Nanobody variants against a DUF3562 domain-containing protein

The target is a DUF3562 domain-containing protein from Mycobacteriales: MAEQTVLAEVERRLIQEFPGVTLADVDAAVRKAHARFDASPIRDFVPLFVEKHARSHLAQHHMATSA

The starting nanobody, numbered sequentially along its chain, is: EVQLVESGGGVVQPGGSLRLSCAASGFTLSDYLMYWYRQAAGIERELIASIAKDGRTYYVDSVKGRFTISRDNSENTMYLQMNSLRAEDTGLYYCAKDKDVLDDPPPSDAGYFDVWGQGTLVTVSS

Backbone model:
């Protein structure tokens, strides 16, 4: 199965969920989260965990740019 | 108090089916990412299935097409339907609730949950 295909779906969902955030920022959040799993031997849940971490990042850190 | 209670395990022939239940109390199951793990004797726990808050499901390759995770929010219960069972599916099956970590995940797969039950035993033998 194409892990990258599922990650593209994750990106699409996050773009829709956070319409005030740029596509570049969503992509950066997904790539950062994905890199944390580069050494993981079990790949089947990587997109699930990537989405969880990227969503948390976008919800908190992009709102926190209100400074 | 947060608790998870697994049930539905038993002895089954190869090719048979079982349905496991995970009854949750102390929290609303659909508010959390939920997991099924299994553990065979002498090896570490293996994450085999997960259901996200929005109902999307994930499976390890060895069970895809044979196992189905689902939930019934009115019963606050998650299920694992296991079809076409094989000897290598033998083990103790646990459900687990996601660890609500905001910024960083735990460093291992086993660190993604903070509550799990006692397990229910599945034995696949001829």
């Amino acid at each position: 199965m194409a892990e990258q295909t599922v990650l593209a779906e994750v990106e699409r969902r996050l773009i829709q969920e956070f319409p005030g955030v740029t596509l570049a920022d969503v992509d950066a959040a997904v790539r950062k989260a994905h890199a944390r799993f580069d050494a993981s031997p079990i790949r089947d849940f990587v997109p699930l965990f990537v989405e969880k971490h990227a969503r948390s990042h976008l919800a908190q850190h992009h709102m926190a740019t209100s400074a | 108090e947060v608790q998870l209670v697994e049930s539905g395990g038993g002895v089954v022939q190869p090719g048979g089916s079982l349905r496991l239940s995970c009854a949750a109390s102390g929290f609303t199951l659909s508010d959390y990412l939920m997991y099924w793990y299994r553990q065979a004797a002498g090896i570490e726990r293996e994450l085999i299935a997960s259901i996200a808050k929005d109902g999307r499901t994930y499976y390890v390759d060895s069970v895809k097409g044979r196992f189905t995770i689902s939930r019934d929010n009115s019963e606050n219960t998650m299920y694992l339907q296991m079809n076409s069972l094989r000897a290598e599916d033998t083990g103790l099956y646990y459900c687990a609730k996601d660890k609500d970590v905001l910024d960083d995940p735990p460093p291992s797969d086993a660190g993604y949950f903070d509550v799990w039950g006692q397990g229910t035993l599945v034995t696949v033998s001829s």

Every structure and change in binding described here is computed, not measured.

The first variant carries D109Q in CDR3, where the aspartate makes no lasting contact with the target. Predicted binding holds, and the starting design stays. The glutamine only grazes target I42, apparently too little to matter.

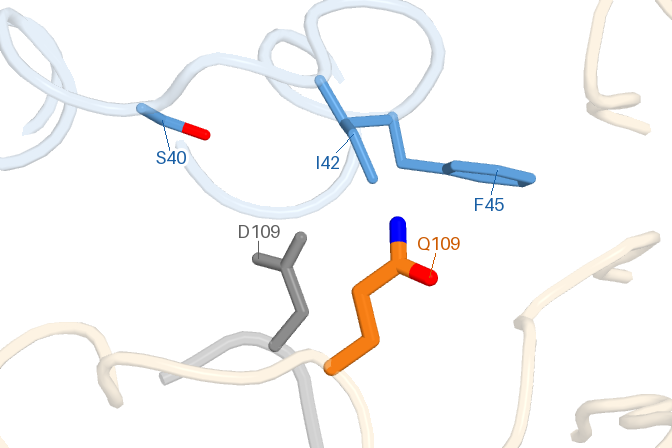
D109Q is shown with target S40, I42 and F45, with the old side chain gray, the new one orange and target residues blue. Dashes in these pictures mark polar contacts in a single prediction; the text counts only contacts that most of the models share.

D103N neutralizes another CDR3 aspartate with no steady partner. Next to the starting design, this variant is predicted to bind about equally well, and it is not kept. The asparagine just brushes target H53, so the charge here seems unimportant.

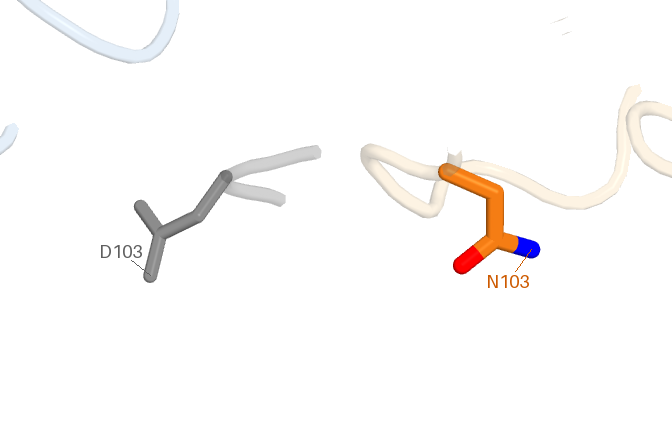
D103N is shown with the old binder laid onto the new pose and no target residue near enough to draw.

In CDR2, A52L enlarges an alanine that has no regular contact with the target. The predicted outcome is an improvement, and this becomes the best design so far. The leucine rests against target L48, and binder Y58 picks up target P47. The longer side chain probably fills space beside a hydrophobic surface that alanine could not reach.

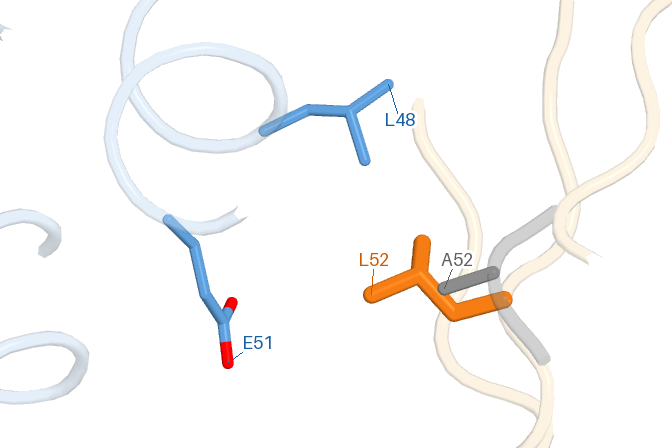
A52L is shown with target L48 and E51.

On that background come K53E in CDR2 and D109F in CDR3, both replacing residues without steady target contacts. Predicted binding improves, and both are carried forward. Binder E53 remains unengaged, while F109 settles against target F37, I42 and F49, and binder K99 gains a backbone hydrogen bond to target K52. Burying a ring in that hydrophobic patch is a plausible explanation, though the two mutations are not tested separately.

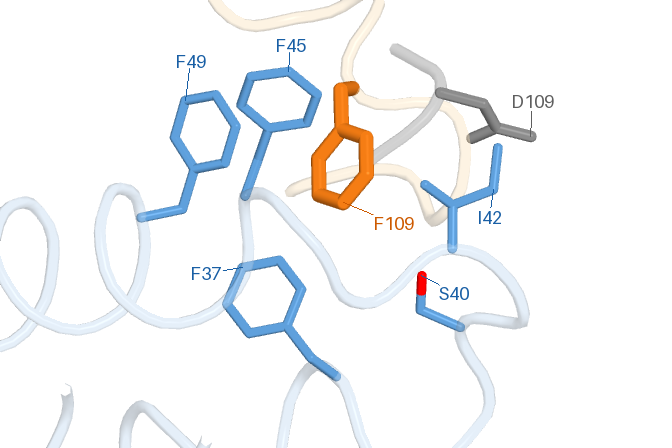
D109F is shown with target F37, S40, I42, F45 and F49.

The next variant pairs L33I in CDR1 with Y58Q in CDR2. The leucine touches target L48, and the tyrosine lies across target V6, F45, P47 and L48. Compared with the best design so far, it is predicted to bind far worse and is dropped. No reliable pose emerges. Losing the broad aromatic face is a likely cost, but the altered branching at binder position 33 could also contribute.

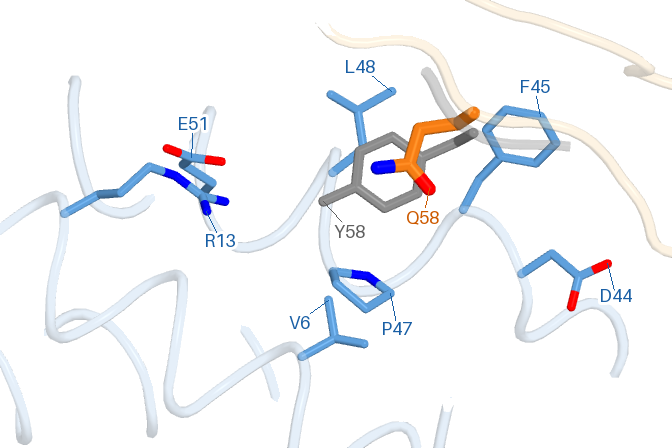
Y58Q is shown with target residues including V6, F45, P47 and L48.

Y58W alone swaps that same tyrosine, with its hydrophobic contacts, for a larger aromatic. The result is a steep decline in predicted binding, so the tyrosine stays. The binder cannot be placed with confidence. Aromatic character seems insufficient here, and the site may fit the size and shape of tyrosine closely.

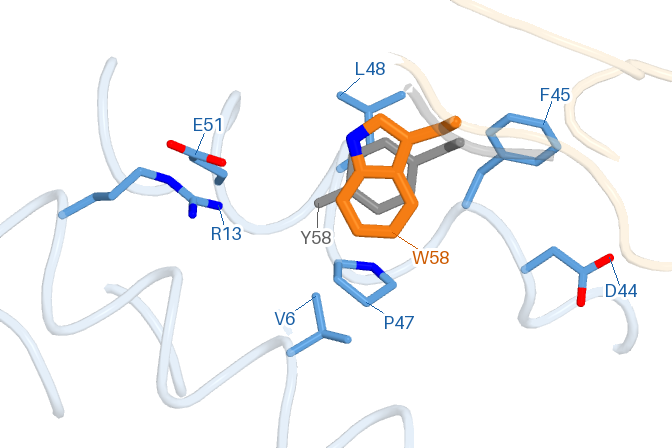
Y58W is shown with target residues including V6, F45, P47 and L48.

F109W enlarges the CDR3 ring that sits against target F37, I42 and F49. Predicted binding is about unchanged, and phenylalanine is retained. Of those partners, the tryptophan keeps only F49. This site appears more forgiving than the one around binder Y58, perhaps because either ring can cover target F49.

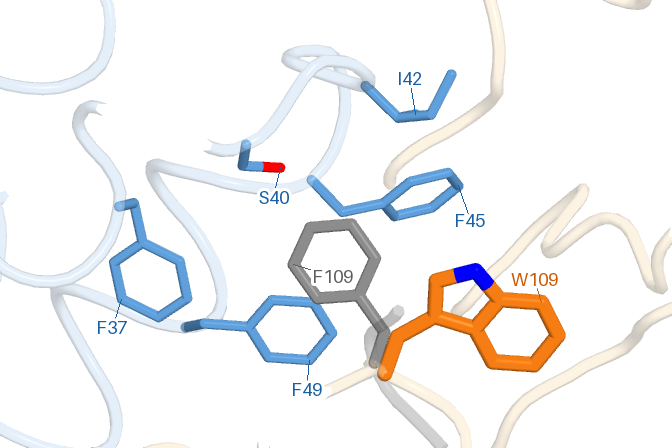
F109W is shown with target F37, S40, I42, F45 and F49.

R56E reverses a charge in CDR2. The arginine forms a salt bridge with target E51 and leans on target R13, close to the like charges of target R13 and R55. The variant is predicted to bind far worse than the best design so far and is set aside. It yields no dependable pose. A glutamate might seem suited to the target's arginines, but it probably turns the attraction to E51 into repulsion.

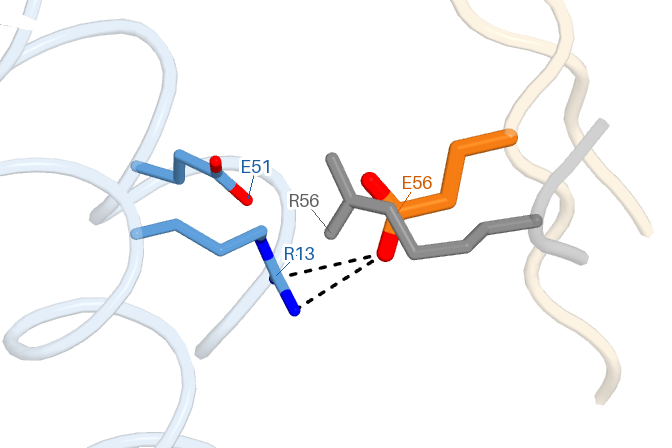
R56E is shown with target R13 and E51.

R56I puts an uncharged, branched side chain in place of the arginine that meets target E51 and R13. Predicted binding falls sharply, and the mutation is not kept. The isoleucine still touches R13 but cannot form the salt bridge. Binder D54 now lies near the like charge of target E51, and binder Y112 loses its packing against target H53. Contact with R13 apparently cannot substitute for the charge pair.

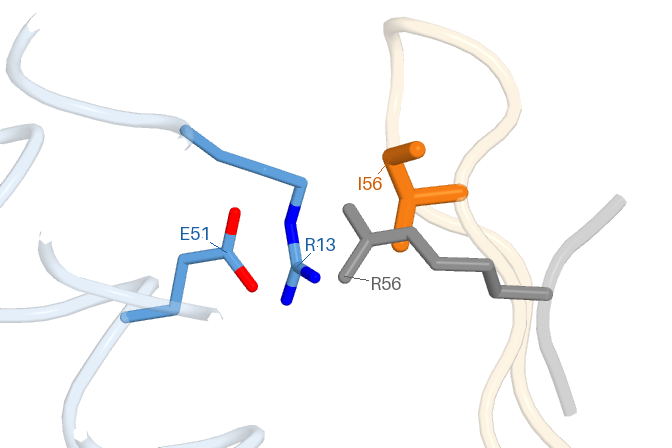
R56I is shown with target R13 and E51.

Y58R and Y112P replace two tyrosines together. Binder Y58 covers the patch around target F45 and L48, while Y112 in CDR3 contacts target F49, K52 and H53 and hydrogen-bonds to that histidine. Modelled binding worsens greatly, and both tyrosines stay. There is no trustworthy pose to inspect. A charge on a hydrophobic surface, the loss of either ring, or a proline reshaping the loop could each be responsible.

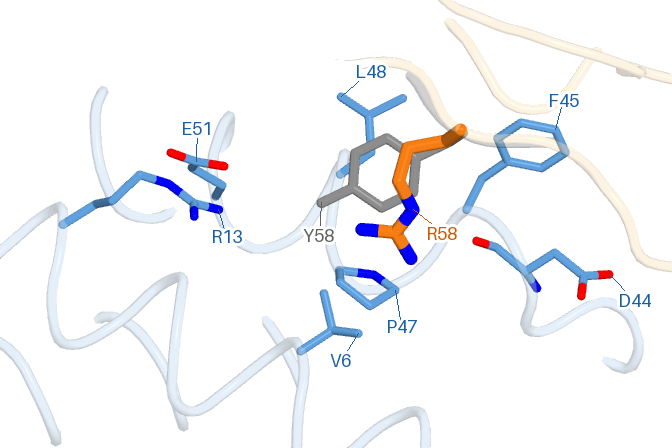
Y58R is shown laid onto the earlier design's pose, with target residues including V6, F45, P47 and L48.

R56Y comes next with D104Q, replacing the partner of target E51 and a CDR3 aspartate that, in this design, only skims target R36. Against the best design so far, the variant is predicted to bind worse and is dropped. Binder Y56 rests on target R13, and Q104 still skims R36. Binder L52 reaches target E51 and binder Y58 hydrogen-bonds to R13, but binder D54 also approaches E51. Meanwhile, binder K64 loses its salt bridge to target D44, and binder F109 leaves target F37. The missing bridge to E51 may again matter, though neither mutation is isolated.

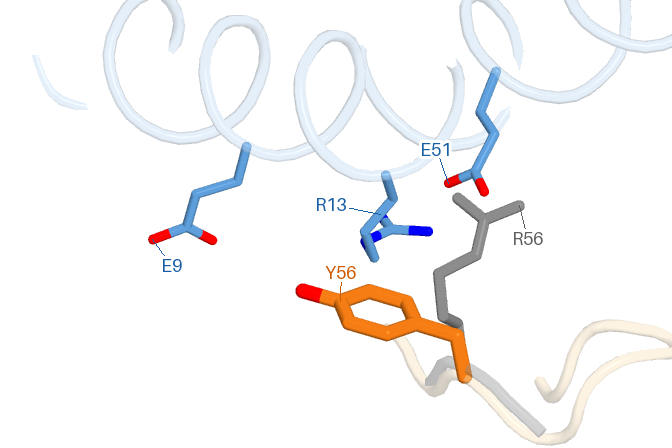
R56Y is shown with target E9, R13 and E51, with the old binder laid onto the new pose.

Another variant combines R56Y with Y58L, changing both the arginine paired with target E51 and the ring over target V6, F45, P47 and L48. The predicted outcome is a large decline, and neither mutation is kept. No convincing pose is found. The drop exceeds that of the previous pair, which suggests, without proving, that leucine is a poor stand-in for binder Y58.

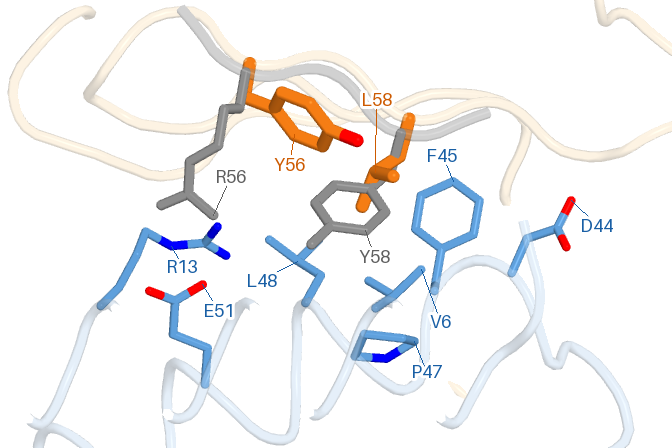
Y58L and R56Y are shown with target residues including R13, F45, L48 and E51.

F113A trims a CDR3 phenylalanine that has no stable contact with the target. Predicted binding improves, making this the best design so far. The alanine makes no steady contact either, and binder K99 loses its backbone hydrogen bond to target K52. The contacts do not explain the gain, although removing the ring may change how the loop settles.

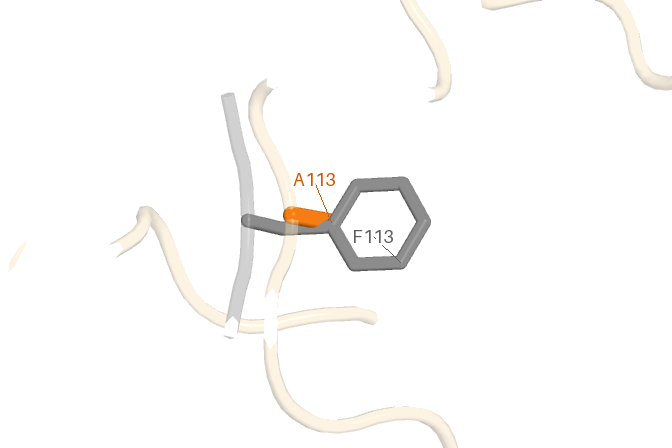
F113A is shown with no target residue near enough to draw.

With A113 in place, L29I alters a CDR1 residue with no steady target partner, and D104E lengthens the aspartate, which now forms a salt bridge with target R36. The variant is expected to bind about as well as the best design so far and is not adopted. Binder I29 remains unengaged, E104 keeps the bridge, and the K99 hydrogen bond to target K52 returns. Either acid seems able to reach R36.

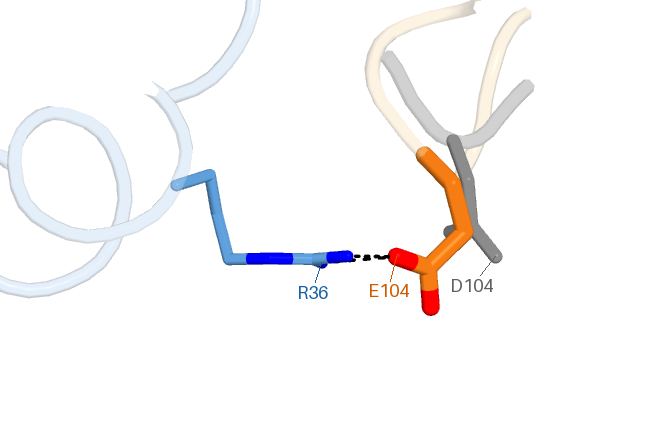
D104E is shown with target R36.

D104E, again changing the partner of target R36, is next paired with T57I at a CDR2 position that lacks a steady contact. The prediction is essentially no change in binding, and neither mutation is carried forward. Binder I57 finds no partner, the salt bridge persists, and binder K99 again bonds to target K52. That hydrogen bond does not appear to decide the ranking.

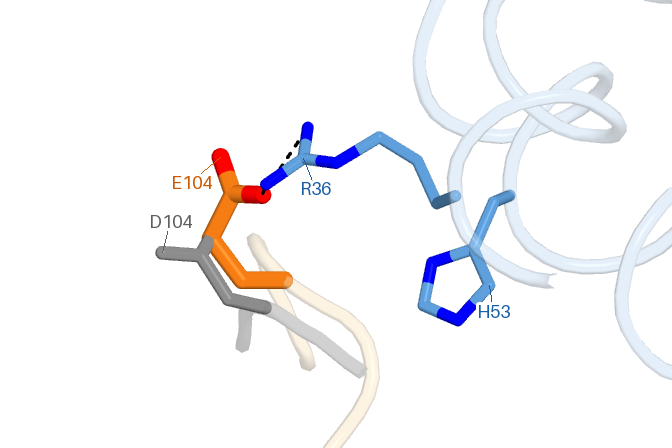
D104E is shown with target R36 and H53.

R56S substitutes a small polar residue for the arginine that engages target E51 and R13. Predicted binding worsens, and the arginine stays. The serine makes no lasting contact. Every variant that replaces this arginine fares worse, consistent with a need for the bridge to E51, though the contacts do not fully explain why serine costs less than isoleucine.

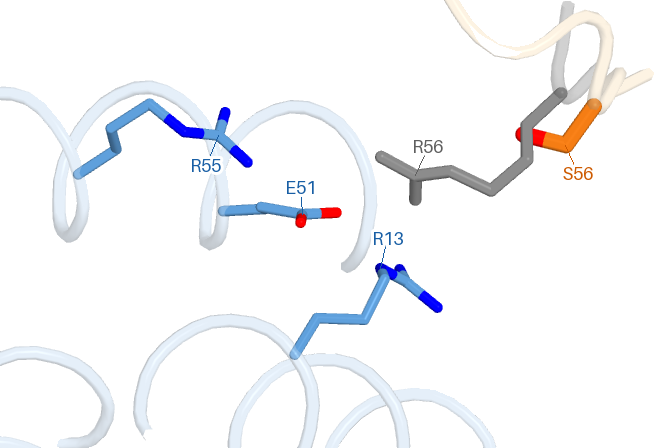
R56S is shown with target R13, E51 and R55.

The best design overall carries A52L, K53E, D109F and F113A. It is predicted to bind far better than the start, with moderate confidence in the modelled interface. Its sequence is: EVQLVESGGGVVQPGGSLRLSCAASGFTLSDYLMYWYRQAAGIERELIASILEDGRTYYVDSVKGRFTISRDNSENTMYLQMNSLRAEDTGLYYCAKDKDVLDDPPPSFAGYADVWGQGTLVTVSS

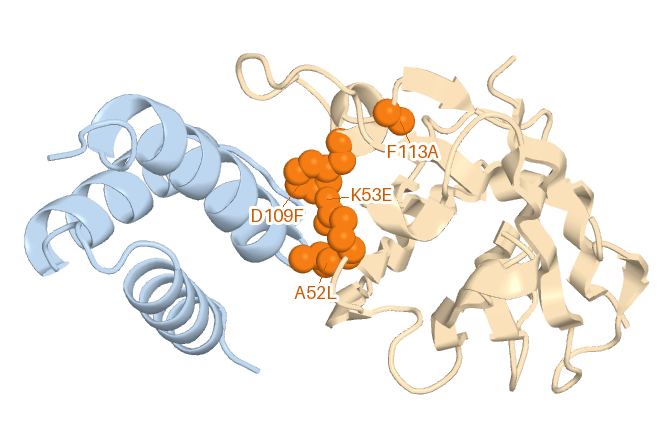
The final complex is shown with the target pale blue, the binder pale orange and the side chains that differ from the start as orange spheres.

The predictions favor a binder that covers the target's hydrophobic surface around F45, L48 and F49 with well-fitted side chains. On the binder, that means tyrosine at 58, leucine rather than alanine at 52, and phenylalanine or tryptophan at 109. Binder L33, Y35, L47, V60 and Y112 complete that cover, while L102 and P105 extend it toward target H53, although none of these is tested alone. Away from the contacts, alanine is favored over phenylalanine at binder position 113.

Around this core, the predictions favor paired charges, most clearly binder R56 with target E51, despite the target arginines nearby. Either acid at binder position 104 pairs with target R36, and binder K64 and D98 form modelled bridges to target D44 and K52, respectively. The changes to avoid are replacing binder R56, whether with an acidic, hydrophobic or small polar residue, and replacing binder Y58, even with a larger aromatic ring.